Engineer: The target is an ArsR family transcriptional regulator from Thalassospira: MMENDIFKALADPTRRTIFEKLASSQSMNASALRDGMSISQPAMSQHLAVLRQAKLVDEERQGRFVHYRVNPDGLALIVQWVARYSTTFWPDRIDALRQTLKEMDQ

The starting binder is a nanobody, numbered sequentially along its chain: EVQLVESGGGLVQPGGSLRLSCAASGFVFGLFVMSWVRQAPGKGLEWIGEIFLNGIANYNPSLKSLVTISRDNSKNTLYLQMNSLRAEDTATYYCTAQLLPLFLGRPGKRYWGQGTTVTVSS

Folding the sequences together gives this model.
Amino acid sequence: MMENDIFKALADPTRRTIFEKLASSQSMNASALRDGMSISQPAMSQHLAVLRQAKLVDEERQGRFVHYRVNPDGLALIVQWVARYSTTFWPDRIDALRQTLKEMDQ
Amino acid sequence: EVQLVESGGGLVQPGGSLRLSCAASGFVFGLFVMSWVRQAPGKGLEWIGEIFLNGIANYNPSLKSLVTISRDNSKNTLYLQMNSLRAEDTATYYCTAQLLPLFLGRPGKRYWGQGTTVTVSS
């Protein structure tokens, strides 16, 4: 699987939000994914197709509905890729956590 | 639905050791950075440390010698080992989970457990 396909799929802010929603659940249908997003059903379907082609998500038919989930095979590639993304994970995330803790002290 | 449930708290004598667990469900555990945060009675929140997807951990420098964070992605479980406990380690200990920004340019939502209480008393 090409790392370039993963980069292309996750270059779009909407697709990153979709991926985040799926990672924060077990599975979701397209209607549930659209909740809180300002995109049409055809646009959502197109975004999901891009994520599926990059092997980041799978679809599964459950009766009349299609559900989406993070592709287990893609998980290993994402973890490997994240490990190379050291600058963003270390300084910015630590600072963000510190700010969150300061806000919760309020 | 994301769920984080801490356990293993209780009463322990000074100098003692304790291991806390955080059972996670409802999300893809292997994609999240897990962290521990504590709050002593009448005090603010204190960051203990975090552990990344690949097992690399970062610690609050003031606690680094006293704690070890680990994760078992096959069991969806986060652990906190605490040694040489002191009265000032008395606190409620919270588990948190946050999806790392891959190329997001923003932090993901942070989820919190309900906490488990540790009391260090002679």

Analyst: All structures and binding changes here are computed predictions, not measurements.

Engineer: Suppose the binder takes L100->F/L102->I. What happens to binding?

Analyst: It is predicted to improve, making this the reference, the design that further edits build on. In CDR3, F100 keeps leucine's contact with target V82 and adds W90, while I102 keeps target W81 but leaves V82. Aromatic packing may explain the gain, though neither edit is tested alone.

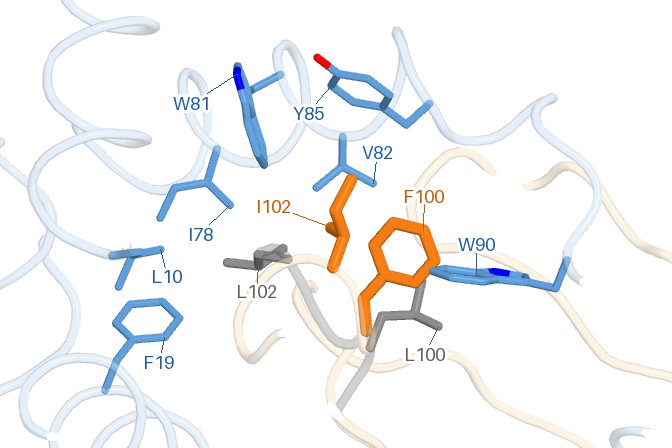
L100->F/L102->I near target W81, V82 and W90, with old side chains gray, new ones orange and target residues blue. Each close-up shows one of several predicted models, with close polar atoms joined by dashes; a bond that most other predictions lack is treated as absent in the text.

Engineer: Would F100->W/G105->Q disrupt binding?

Analyst: Yes, predicted binding weakens, so the reference stays. Binder F100 rests against target V82 and W90, and binder G105 grazes target R16, but the variant cannot be placed reliably. Either larger side chain might crowd the interface.

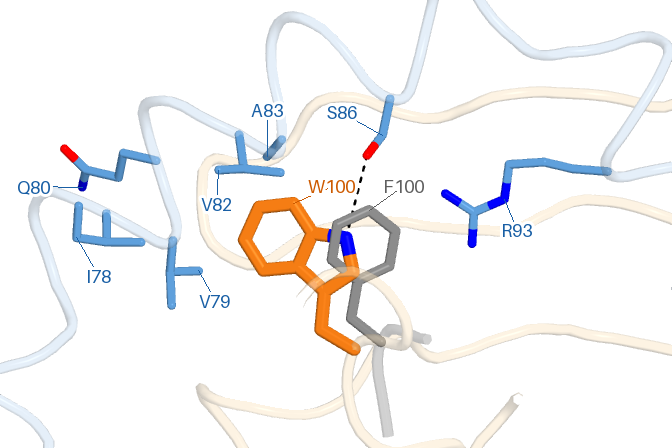
F100->W near target V82, S86 and R93.

Engineer: Is F27->H/K109->Y predicted to strengthen or weaken binding?

Analyst: To weaken it greatly, so both edits are dropped. In the reference, CDR1's F27 lies against target S24, and CDR3's K109 only brushes target E20. The variant's position is uncertain, and these modest contacts don't explain so large a loss.

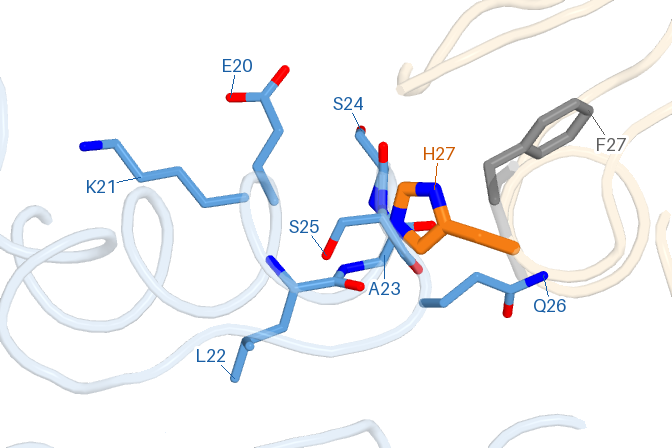
F27->H, laid onto the reference pose, near target A23, S24 and S25.

Engineer: Does V28->L/R106->Y reduce the binder's hold?

Analyst: Yes, the modelled hold falls sharply, and the reference stands. Binder V28 makes a backbone-to-backbone hydrogen bond with target A23 and touches A23 and V70, while binder R106 forms a salt bridge with target E20. No dependable pose emerges for the variant. Leucine may fit poorly, and tyrosine cannot form that bridge, but their effects can't be separated.

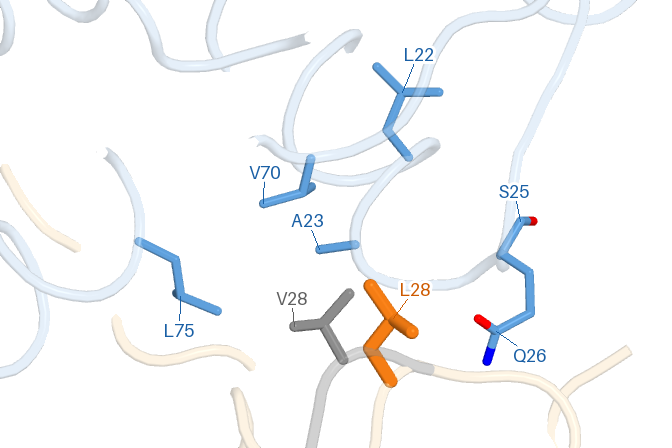
V28->L near target A23, V70 and L75.

Engineer: Would F32->V/F100->L/P101->Q compromise the hold?

Analyst: Yes, severely in the prediction, so none is kept. Binder F32 covers target A23 and S24, binder F100 meets target V82, and both F100 and its neighbor P101 lean on target W90. The variant has no convincing placement, perhaps because it sheds two aromatic rings and a loop-stiffening proline together.

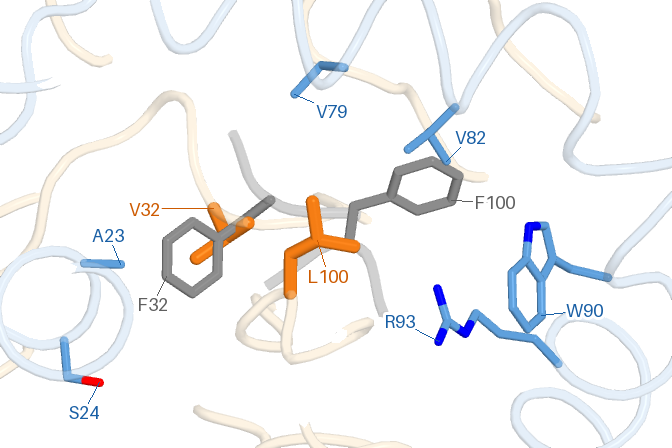
F32->V/F100->L near target A23, S24, V82 and W90.

Engineer: True or false: G26->N/I56->E/G105->A strengthens binding.

Analyst: True, predicted binding improves, and this becomes the reference. Binder A105 settles against target P13, where glycine only skimmed R16. Binder positions 26 and 56 remain peripheral. Elsewhere, binder E50 and F52 gain target W90, while binder W47 loses target I94. Alanine's small nonpolar contact plausibly helps, but the gain belongs to the three edits together.

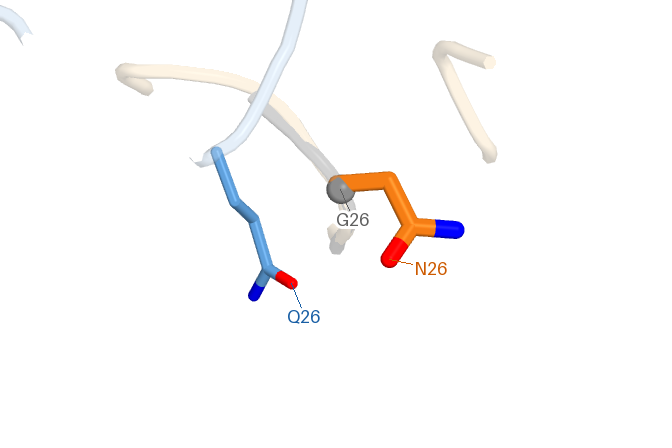
G26->N beside target Q26.

Engineer: Suppose N54->G/L104->S is introduced. What happens?

Analyst: Binding is expected to improve, and both edits carry forward. Binder S104 keeps the backbone hydrogen bond to target R16 and replaces leucine's packing against target E20 with a hydrogen bond. A hydroxyl probably suits that carboxylate better. Binder G54 hardly reaches the target, like the asparagine before it, but might let CDR2 adjust. Binder L53 gains target V79, and target W90 trades binder E50 for F100 and P101.

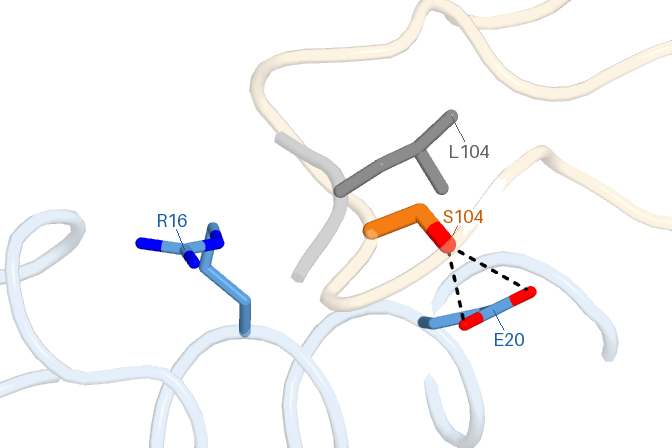
L104->S beside target R16 and E20.

Engineer: Would V28->P/R110->D disrupt binding?

Analyst: Yes, computed binding is far weaker, leaving the reference unchanged. Binder V28 hydrogen-bonds to target A23 and nestles against V70 and L75, while binder R110 touches target T100. The variant's contacts are unresolved. Proline lacks a backbone NH and could upset the A23 pairing, though the charge reversal may also matter.

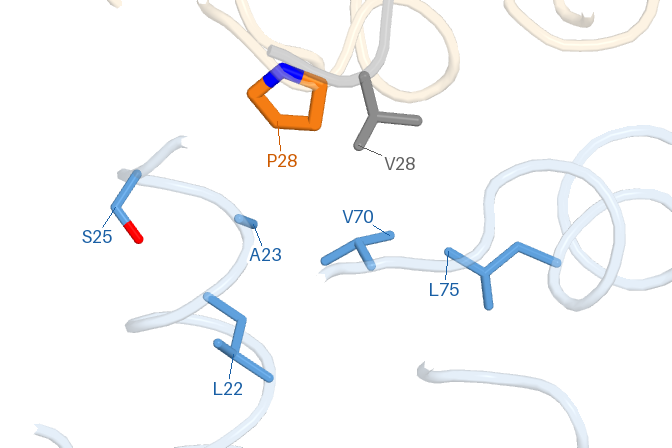
V28->P near target A23, V70 and L75.

Engineer: Is G30->Y/A105->F predicted to strengthen or weaken binding?

Analyst: To weaken it substantially, so it is set aside. Binder Y30 gains a hydrogen bond to target P72's backbone and packs against P72 and V79, where glycine made little contact. But binder F105 loses alanine's contact with target P13 and merely grazes R16, and binder S104 loses its bond to R16. The added bulk may displace CDR3, outweighing the new contacts.

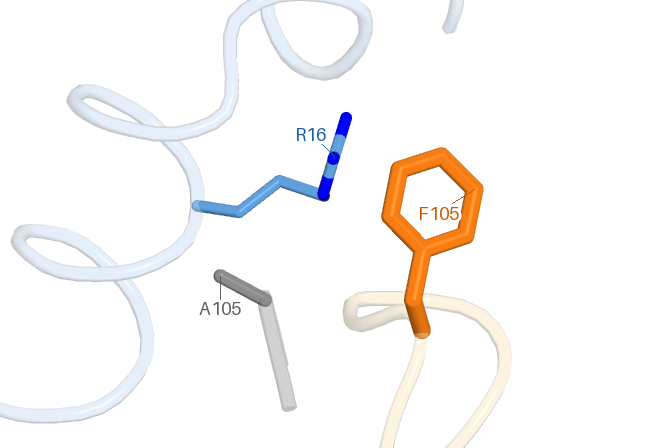
A105->F beside target R16, with the old binder laid onto the new pose.

Engineer: Does F27->R/I102->T loosen the hold?

Analyst: Yes, the predicted hold is much weaker, and neither edit stays. Binder F27 lies on target S24, and binder I102 on target W81 and F89. The variant gives no trustworthy structure, but more polar side chains may pack less well at either site.

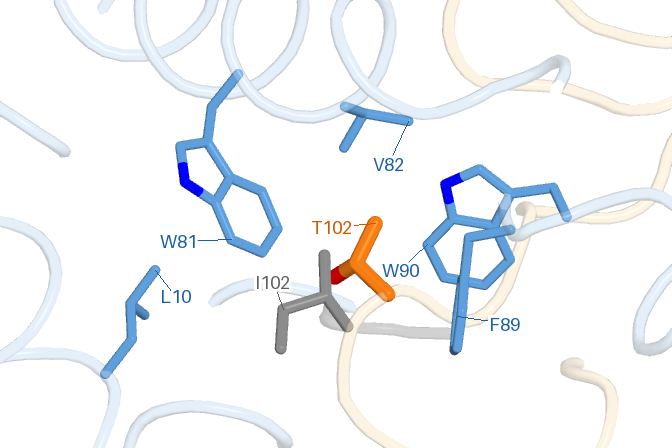
I102->T near target W81, F89 and W90.

Engineer: Would L31->N/L99->Y/R110->I compromise the hold?

Analyst: Yes, a large loss is predicted, so the reference remains. Binder L31 sits against target F19 and L75, binder L99 against target E20 and A23, and binder R110 against target T100. Asparagine may suit that hydrophobic patch poorly and tyrosine may be too bulky, but without a reliable pose the cause stays open.

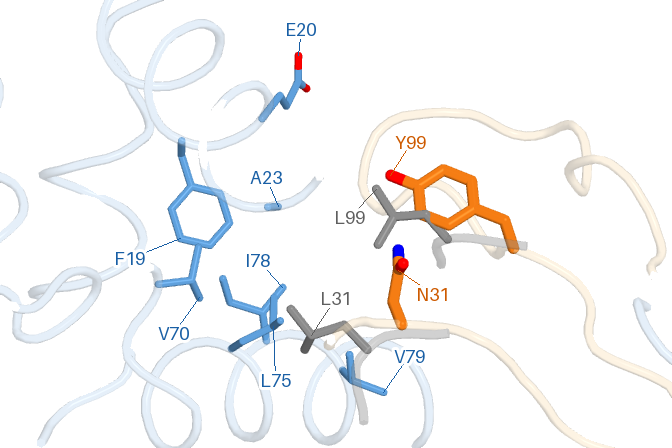
L31->N/L99->Y near target F19, E20, A23 and L75.

Engineer: True or false: V28->T/G30->A strengthens binding.

Analyst: True, modelled binding improves, giving a new reference. Binder T28, branched like valine, preserves the backbone bond to target A23 and the packing with A23, V70 and L75. Binder A30, like glycine, just brushes target V79. Binder N26 gains target Q26, while binder L53 loses target V79. These small shifts don't clearly explain the gain.

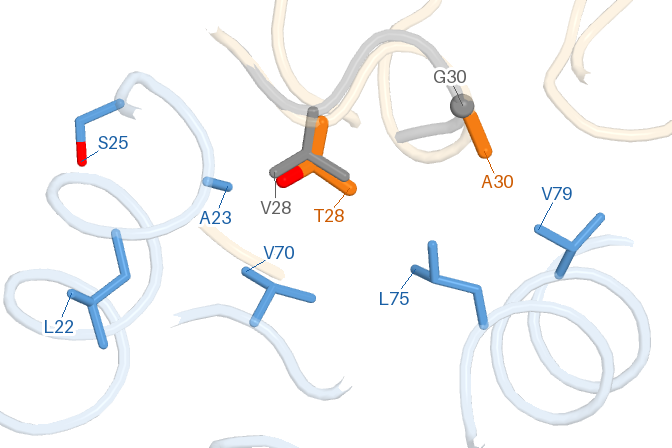
V28->T/G30->A near target A23, V70, L75 and V79.

Engineer: Suppose the binder takes F100->L/S104->N. What follows?

Analyst: Predicted binding drops steeply, so the reference holds. Binder F100 spans target V82, F89 and W90, whereas leucine reaches only V82. Binder N104 still hydrogen-bonds to target E20 but loses the backbone bond to R16. Binder L99 and A105 also lose target A23 and P13, respectively. New framework contacts apparently cannot offset a less well seated CDR3.

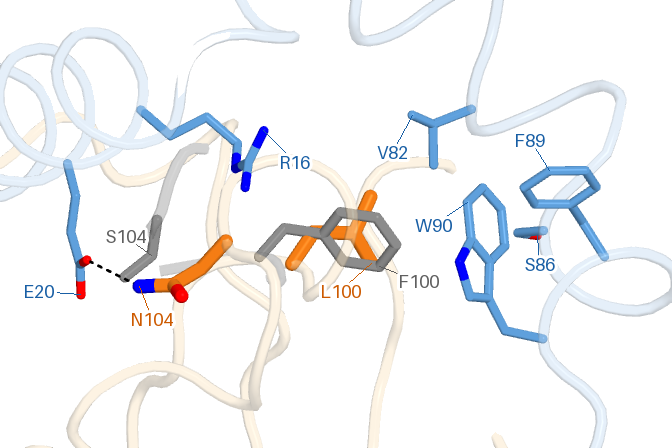
F100->L/S104->N near target R16, E20, V82, F89 and W90.

Engineer: Would T28->F disrupt binding?

Analyst: Yes, it is predicted to be far weaker, so T28 stays. Phenylalanine retains threonine's backbone bond to target A23 and its packing with A23, V70 and L75, so the local contacts don't explain the loss. Farther away, binder N58 loses target R93 while binder V37, W47 and R110 gain contacts, suggesting that the ring may shift the whole binder.

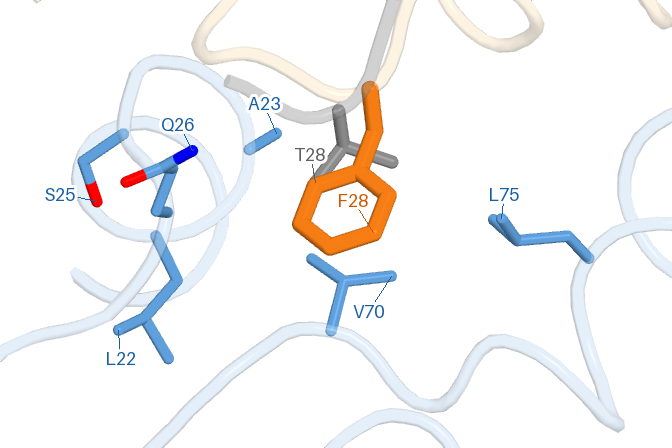
T28->F near target A23, V70 and L75.

Engineer: Is T28->N/L53->T predicted to strengthen or weaken binding?

Analyst: To weaken it markedly, and both edits are discarded. Binder T28 fits against target A23, V70 and L75, and binder L53 against target V82. Where the variant sits is unclear. Asparagine lacks threonine's methyl group, and threonine is shorter than leucine, so either edit might cost nonpolar packing.

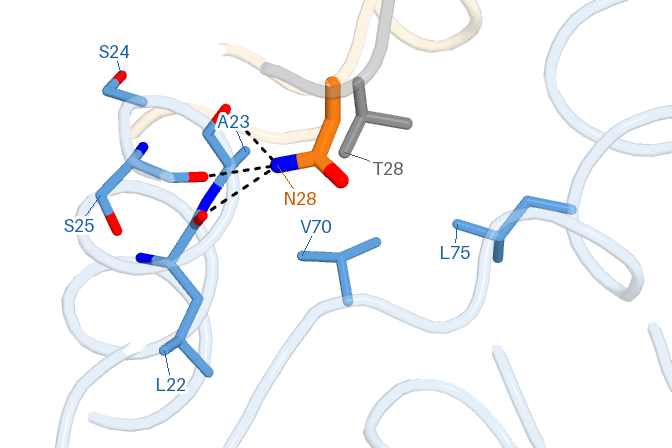
T28->N near target A23, V70 and L75.

Engineer: Does R106->G reduce the hold?

Analyst: No, the computed hold becomes firmer, and the edit is kept. Despite its earlier salt bridge, binder R106 has no stable target partner in this reference, and glycine has none either. Binder F100 gains target S86. Glycine may let CDR3 settle better, an indirect effect that the contacts cannot confirm.

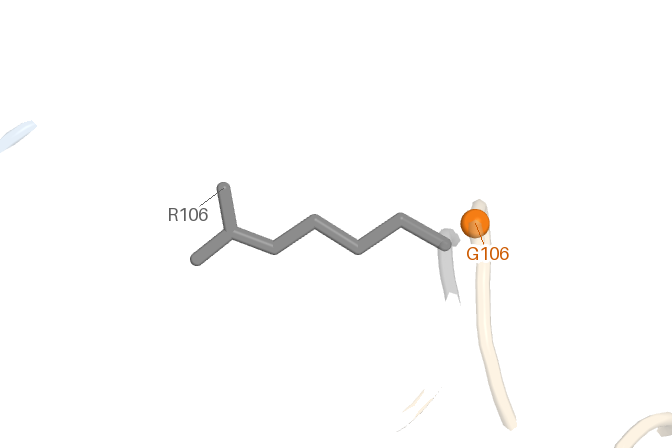
R106->G, with no target residue close enough to be drawn.

Engineer: Which design is best overall?

Analyst: That last variant, which has a confidently modelled interface and is predicted to bind far better than the start. It carries G26->N/V28->T/G30->A/N54->G/I56->E/L100->F/L102->I/L104->S/G105->A/R106->G.

Its sequence is: EVQLVESGGGLVQPGGSLRLSCAASNFTFALFVMSWVRQAPGKGLEWIGEIFLGGEANYNPSLKSLVTISRDNSKNTLYLQMNSLRAEDTATYYCTAQLFPIFSAGPGKRYWGQGTTVTVSS

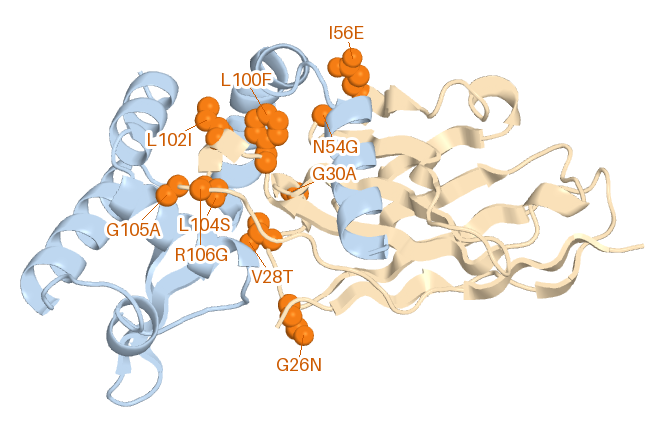
The final complex, with the target pale blue, the binder pale orange and side chains that differ from the start as orange spheres.

Engineer: What does this target want from a binder?

Analyst: The predictions favor a hydrophobic CDR3 core with a polar edge. Binder F100 spans target V82, S86, F89 and W90, binder P101 and I102 meet target W90 and W81, and binder F103 lies against target L10, F19, I78 and V82. Beside them, small residues are favored: serine at 104 bonding to target R16 and E20, alanine at 105 against target P13, and glycine at 106.

In CDR1, they favor a compact, beta-branched residue at 28, threonine or valine, pairing with target A23's backbone, flanked by nonpolar binder F27, L31 and F32. Binder E50's salt bridge to target R93 and framework packing on target L97, L101 and M104 extend the interface, though no edit tests them.

The clearest thing to avoid is a bulky ring at binder position 28. Variants that replace F100 with leucine or tryptophan, enlarge position 105 beyond alanine, or put polar residues at 27, 31, 53 or 102 also lose predicted binding, although each of those changes comes with other edits.